Replacements in a minibinder against a Blastocystis protein

The target is the tyrosine specific protein phosphatases domain-containing protein from Blastocystis.

Target sequence: MLSRTTIWNGNNVIPPKLFDCVSPGVYRSNRFSKENFSFIEAIGLKYIVYVGNNDVGDEIEKFAESHSITLISLFDVHPVLPDDWKPISDDTVKRALEIVKNPKNFPVLLMCKDGIGKTGTVVGCLRRLQNWCFTSIIQEYRRLASSSSNVTAAELYIELFTPELVN

Starting binder sequence: DEEKERLFVRMPHVLSHAIKDYEKVKKKHPDNPELIKILLENINSLIKKNAKKLGISVEEFIKEYIEFAKENQ

The two are predicted to dock like this:
């Protein structure tokens, strides 16, 4: 009647919002929730890098612990002048890039609350390190961001990014 | 002034999370010294930059944090 390959525990496999494979072993999304747990589990993540400005939440912390995923919170402290325009601090970008660019840390998930501004800025800077042309980087960012998002600050940050910040 | 109040309230919790992550990685992934170094540098950056933003010395910032940590044990 049923084979092993057709028997499921009955759960839907729902990806989190803005989920994408940035490159082999590097993923991105919004801050996922319980409905996404089966999907996230299936990836087999080693690390989650959270670049939000609030706690990631107890449910995600417990999920990561029970699945041997190491959650790293790079809390982005609210900037003070003159950096108020930046969507994310230089230090947070530096640390996130140092972690996600290293294949030893794969598979790794990069996320923030909405998955757009902070996460998208880090990914755009990663593309700068990968020598993508600026037009291609911006097209990727805009594809994943809504038109109602504050895209101007992130695009400016990515344009002004200096690869020497990392290393 | 509101930014200083937000830093004063939030910074001890942010620092505690950074220390917890560092200790967790040291324990679970001792074979990943580069990641351990990144997390330690993150702790040091949090201390130095936010002491500067609050207008106090690094030593005074650490003292304030230690008193916070004792009260929240």

All structures and outcomes here are computed predictions, untested by experiment.

Problem. The reference, meaning the best design so far, is initially the starting binder. What happens on changing its loop residue asparagine 32 to threonine?

Solution. The mutant is predicted to bind far worse. Binder Asn32 hydrogen bonds to target Tyr47 and Asn105 and rests against target Lys104, whereas threonine only grazes Tyr47. Nearby binder His29 also loses its bond to that tyrosine. The shorter, branched side chain probably cannot bridge the amide's partners.

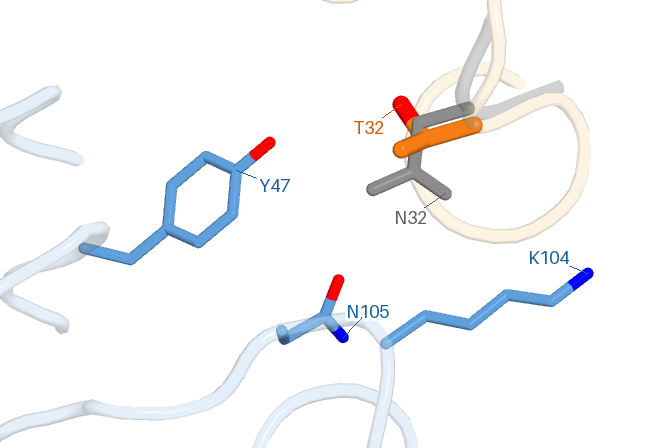
Asparagine 32 to threonine, with the old side chain gray, the new one orange, and target Tyr47, Lys104 and Asn105 blue. Dashes in these pictures mark polar contacts in a single prediction; a bond that most other predictions lack is treated as absent in the text.

Problem. How does the binder fare with glutamate 3 to lysine, asparagine 32 to glutamate and leucine 35 to valine?

Solution. It comes out far behind in the prediction, with no reliable placement on the target. In the reference, Glu3 makes no lasting contact, Asn32 ties down the loop, and Leu35 in helix 2 lies against target Tyr47, Ile72 and Ile99. Disturbing the loop's bonds or shrinking that hydrophobic contact could each be responsible.

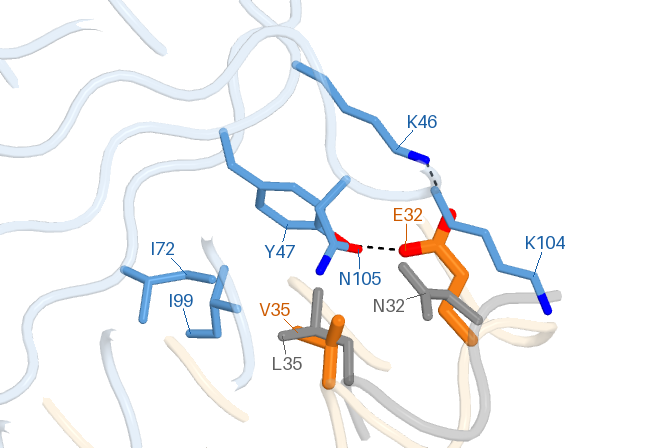
Asparagine 32 to glutamate and leucine 35 to valine, near target Tyr47, Ile72, Ile99 and Asn105.

Problem. What is the effect of serine 45 to threonine, in helix 2?

Solution. Predicted binding is about the same, so the reference stays. Serine hydrogen bonds to target Asp91, while threonine leans on that residue and bonds to target Arg95. One hydroxyl contact seems to substitute for another.

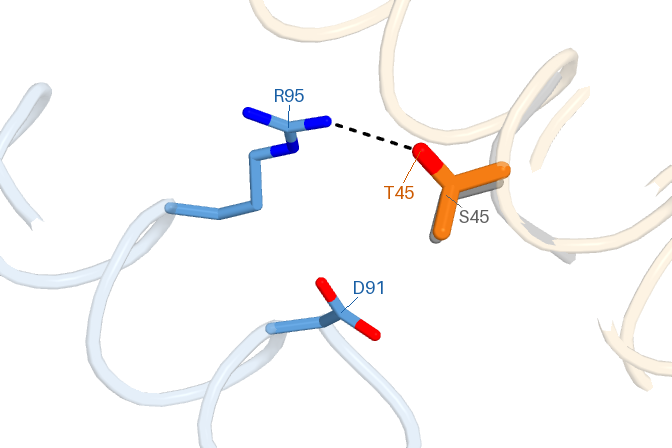
Serine 45 to threonine, beside target Asp91 and Arg95.

Problem. What follows from proline 33 to lysine with isoleucine 43 to threonine, both in helix 2?

Solution. The prediction hardly moves, and neither is kept. Binder Pro33 only brushes target Lys104, and its replacement finds no stable partner. Position 43 has none before or after, so there is probably little direct contact to lose.

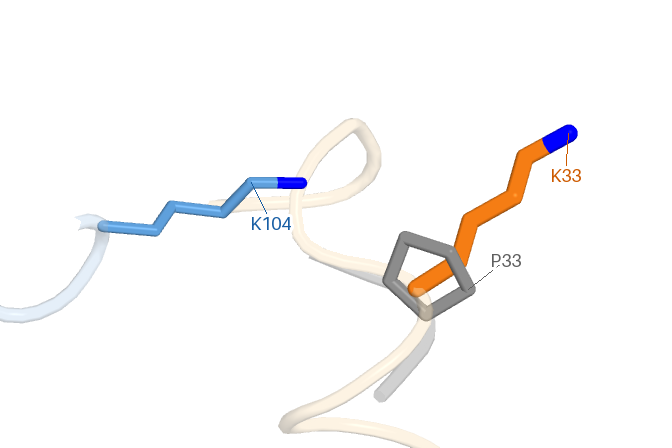
Proline 33 to lysine, near target Lys104.

Problem. In helix 1, how do glutamate 3 to lysine and arginine 10 to serine affect binding?

Solution. Expected affinity is essentially unchanged, and the reference stands. Binder position 3 stays out of contact, while Ser10 gives up arginine's hydrogen bond to the backbone of target Asn53. That bond appears dispensable.

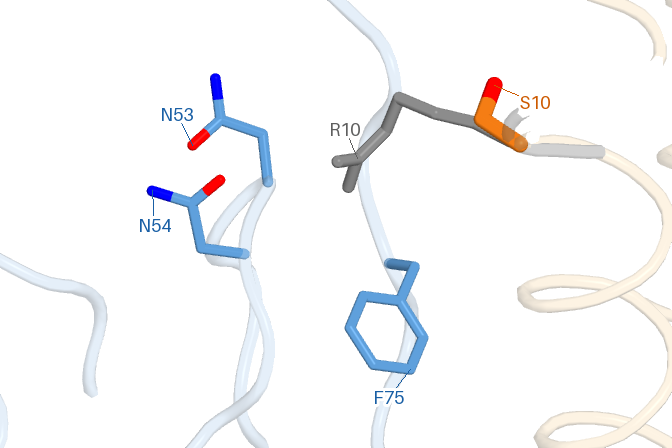
Arginine 10 to serine, with target Asn53, Asn54 and Phe75.

Problem. Further along helix 1, what comes of histidine 17 to serine and aspartate 21 to glycine?

Solution. The mutant draws level in the prediction and is set aside. Serine still touches target Phe75, but glycine loses aspartate's contact with target Ile72 and its bond to the Ser73 backbone. New contacts may compensate, including binder Ala18 against target Phe75 and a salt bridge from binder Lys24 to target Glu65.

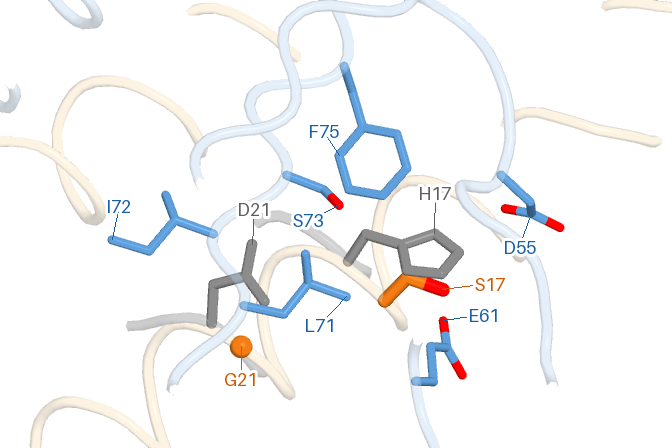
Histidine 17 to serine and aspartate 21 to glycine, facing target Ile72, Ser73 and Phe75.

Problem. How does a mutant with aspartate 21 to glutamine and phenylalanine 61 to tyrosine compare?

Solution. It is predicted to bind better and becomes the reference. Binder Gln21 keeps the bond to the target's Ser73 backbone and lies along Ile72, Ser73 and Phe75. Binder Ala18 and Leu46 also meet that phenylalanine. A longer, neutral side chain plausibly suits this partly hydrophobic surface. Binder position 61, in helix 3, stays off the target, though an indirect contribution is possible.

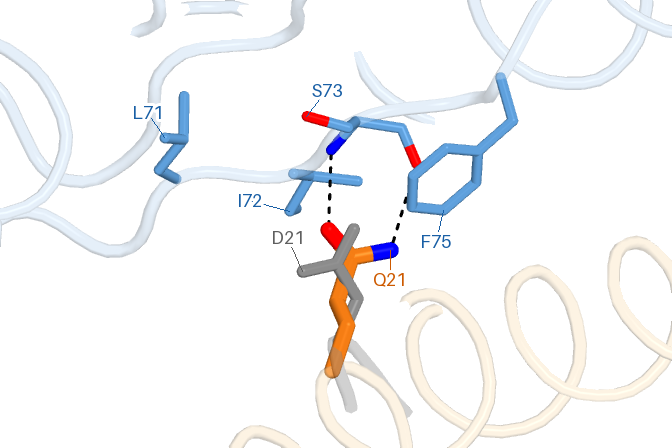
Aspartate 21 to glutamine, alongside target Ile72, Ser73 and Phe75.

Problem. What results from arginine 10 to tryptophan, glutamine 21 to arginine and aspartate 31 to lysine?

Solution. The predicted effect is strongly negative, and no dependable complex emerges. In the reference, Arg10 skims the target, Gln21 bonds to the target's Ser73 backbone, and the backbone of loop residue Asp31 bonds to target Lys104. Arginine may fit poorly at 21, or the new lysine may repel Lys104, but the causes cannot be separated.

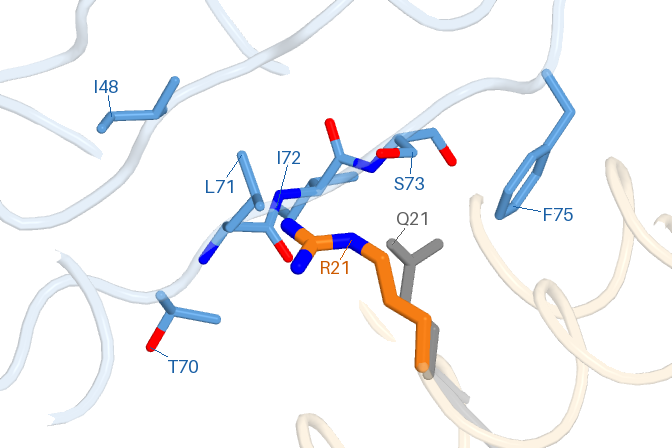
Glutamine 21 to arginine, laid onto the earlier design's pose beside target Ile72, Ser73 and Phe75.

Problem. Where do glutamate 3 to glutamine, aspartate 31 to asparagine and glutamate 41 to arginine leave the binder?

Solution. Together they are expected to reduce affinity. Binder position 3 loses only a glancing contact, and position 31 retains its backbone bond. In helix 2, binder Glu41 sits near the like charge of target Glu98. Arginine pairs with that glutamate but brings positive charge close to target Arg95, which may cost more than the salt bridge returns.

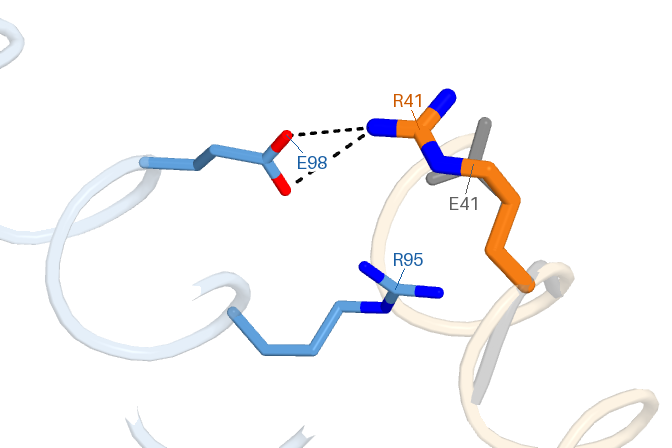
Glutamate 41 to arginine, with target Arg95 and Glu98.

Problem. What does histidine 17 to lysine do by itself?

Solution. This mutant comes out ahead in the prediction and is the new reference. Both side chains rest on target Phe75, and binder Leu39 now reaches target Ile72. Lysine's flexible carbon chain may settle more easily against the ring, although the contacts do not fully explain the gain.

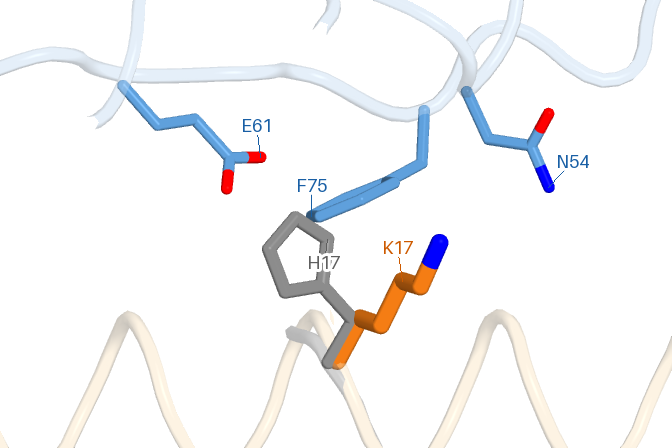
Histidine 17 to lysine, near target Asn54, Glu61 and Phe75.

Problem. What happens with proline 12 to alanine, glutamate 41 to aspartate and serine 45 to threonine?

Solution. The combination is expected to enhance affinity, and all three enter the reference. Binder Asp41 forms a salt bridge with target Arg95 and no longer crowds target Glu98, while binder Thr45 hydrogen bonds to the same arginine. Binder Glu34 pairs with target Lys104, and binder Asn42 shifts its bond from the backbone of target Leu74 to that of Phe75. Position 12 makes no lasting contact, but removing proline may steady helix 1. The credit cannot be assigned, though Thr45 alone makes little difference in the starting binder.

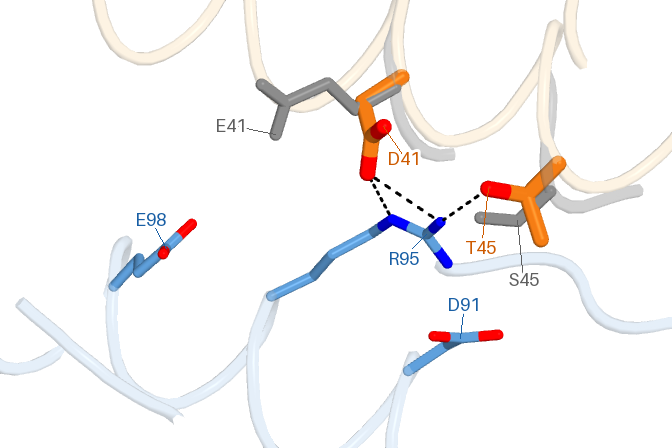
Glutamate 41 to aspartate and serine 45 to threonine, opposite target Asp91, Arg95 and Glu98.

Problem. How does the binder respond to lysine 37 to alanine, in helix 2?

Solution. The predicted effect is neutral, and lysine stays. Neither side chain holds on to the target, which probably explains the indifference.

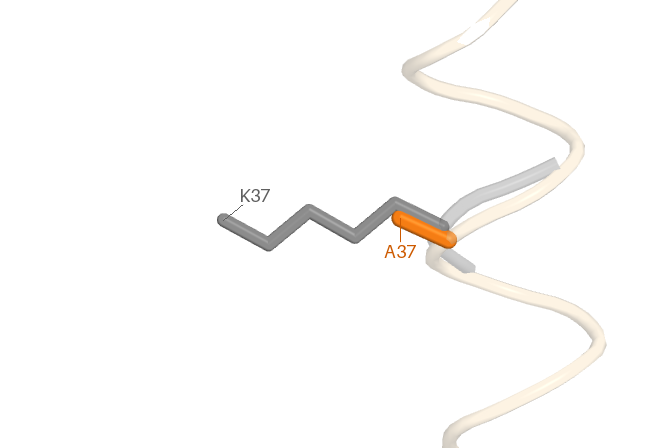
Lysine 37 to alanine, with no target residue near enough to draw.

Problem. What do glutamine 21 to glutamate and isoleucine 38 to leucine do together?

Solution. The mutant is predicted to bind worse. Binder Glu21 keeps glutamine's contacts and even adds a hydrogen bond to target Ser73. In helix 2, leucine retains target Arg95 and Ile99 but leaves Glu98. Binder Asp41 loses its salt bridge, and binder Asn42 lets go of target Phe75. A charge may be costly beside target Ile72, or leucine's different branching may unsettle the helix's fit.

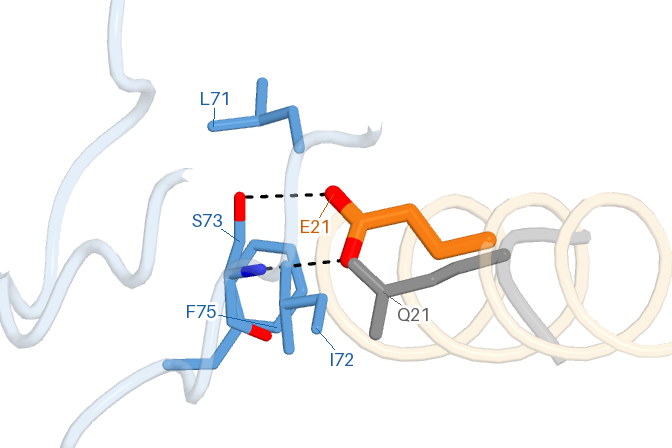
Glutamine 21 to glutamate, by target Ile72, Ser73 and Phe75.

Problem. In helix 2, what is the outcome of leucine 40 to lysine with lysine 53 to methionine?

Solution. Modelled binding stays much the same, and neither is adopted. Binder position 40 remains off the interface. Methionine makes a hydrophobic contact with target Val77, which lysine merely brushes, but this apparently adds little.

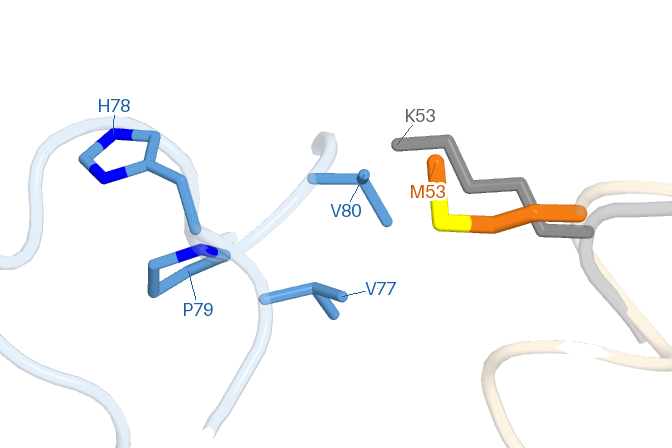
Lysine 53 to methionine, near target Val77, His78, Pro79 and Val80.

Problem. How do methionine 11 to glutamine, valine 14 to threonine and lysine 24 to arginine, all in helix 1, fare?

Solution. The prediction is roughly a tie, leaving the reference in place. Binder Thr14, shaped like valine, preserves the contact with target Phe75, while positions 11 and 24 have little or no contact to lose. Binder Asp41 loses its salt bridge, but binder Asn42 trades its bond to target Phe75 for bonds to target Arg95 and the Leu74 backbone. This polar network seems able to rearrange.

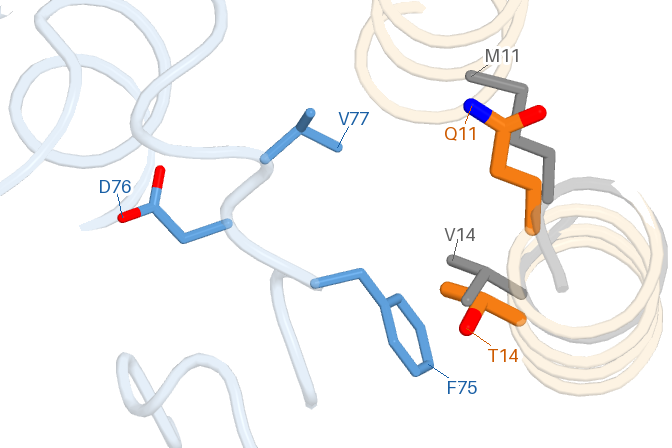
Valine 14 to threonine and methionine 11 to glutamine, with target Phe75, Asp76 and Val77.

Problem. What follows from histidine 29 to asparagine, aspartate 41 to proline and leucine 46 to tyrosine?

Solution. These replacements are expected to reduce affinity sharply, and the binder shifts on the target. In its loop, Asn29 holds target Tyr47 but loses histidine's bond and packing with target Thr70. Proline forfeits the salt bridge to target Arg95 and may distort helix 2. The bulkier tyrosine meets target Val77 instead of Phe75 and Asp76. Any of these could contribute.

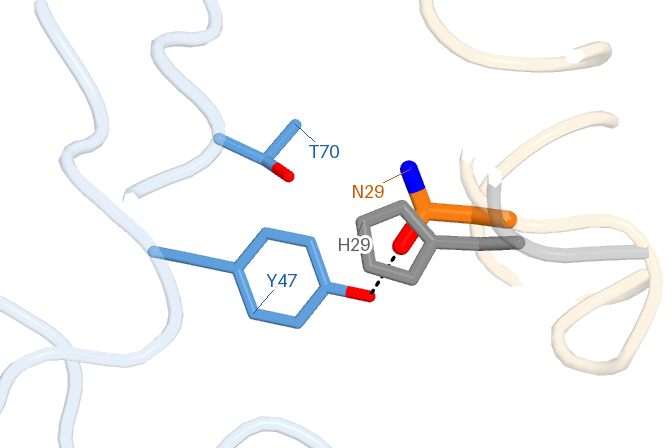
Histidine 29 to asparagine, beside target Tyr47 and Thr70.

Problem. What is the effect of lysine 48 to arginine in helix 2 and phenylalanine 68 to tryptophan in helix 3?

Solution. No clear change in affinity is predicted, and the reference is retained. Neither position engages the target before or after. Binder Leu46 and Lys49 lose their contacts with target Asp76, suggesting that these matter little.

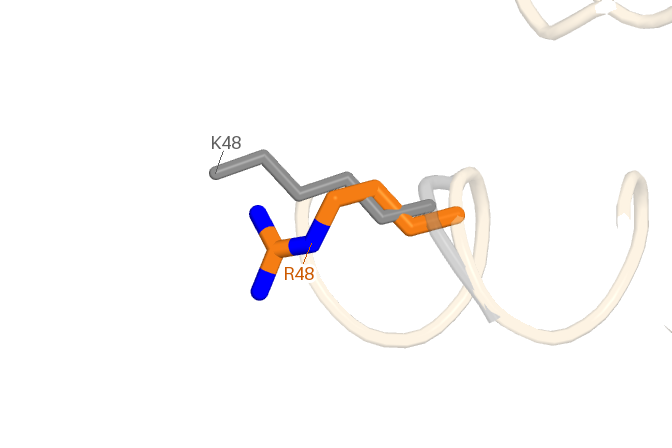
Lysine 48 to arginine, with no target residue close enough to show.

The best design comes out far ahead of the start in the prediction. It carries proline 12 to alanine, histidine 17 to lysine, aspartate 21 to glutamine, glutamate 41 to aspartate, serine 45 to threonine and phenylalanine 61 to tyrosine.

Final binder sequence: DEEKERLFVRMAHVLSKAIKQYEKVKKKHPDNPELIKILLDNINTLIKKNAKKLGISVEEYIKEYIEFAKENQ

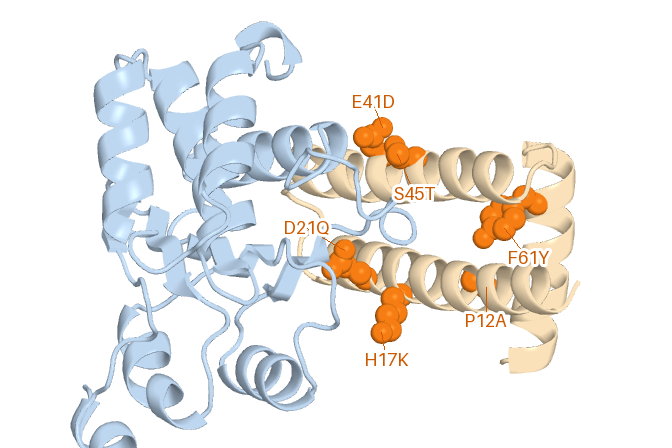
The final complex, with the target pale blue, the binder pale orange and the side chains that differ from the start as orange spheres.

The predictions favor a binder whose loop offers precise hydrogen bonds: Asn32 to target Tyr47 and Asn105, and His29 to target Tyr47 and Thr70. Beside it, hydrophobic binder residues Leu35, Ile38 and Leu39 cover the patch around target Ile72 and Ile99. Binder Val14, Lys17, Ala18, Asn42 and Leu46 surround target Phe75, with lysine preferred to histidine at 17, and neutral binder Gln21 reaches the target's Ser73 backbone. Target Arg95 appears best met by a short acid at binder position 41, with a hydroxyl nearby at 45.

The predictions argue most directly against threonine at binder position 32. With less certainty, since these replacements come in groups, they also disfavor arginine or glutamate at 21, asparagine at 29, glutamate at 32, valine at 35, leucine at 38, arginine or proline at 41, and tyrosine at 46. Binder positions without lasting target contacts, such as 37, 40, 43, 48 and 68, tolerate the replacements tried but show no predicted gain.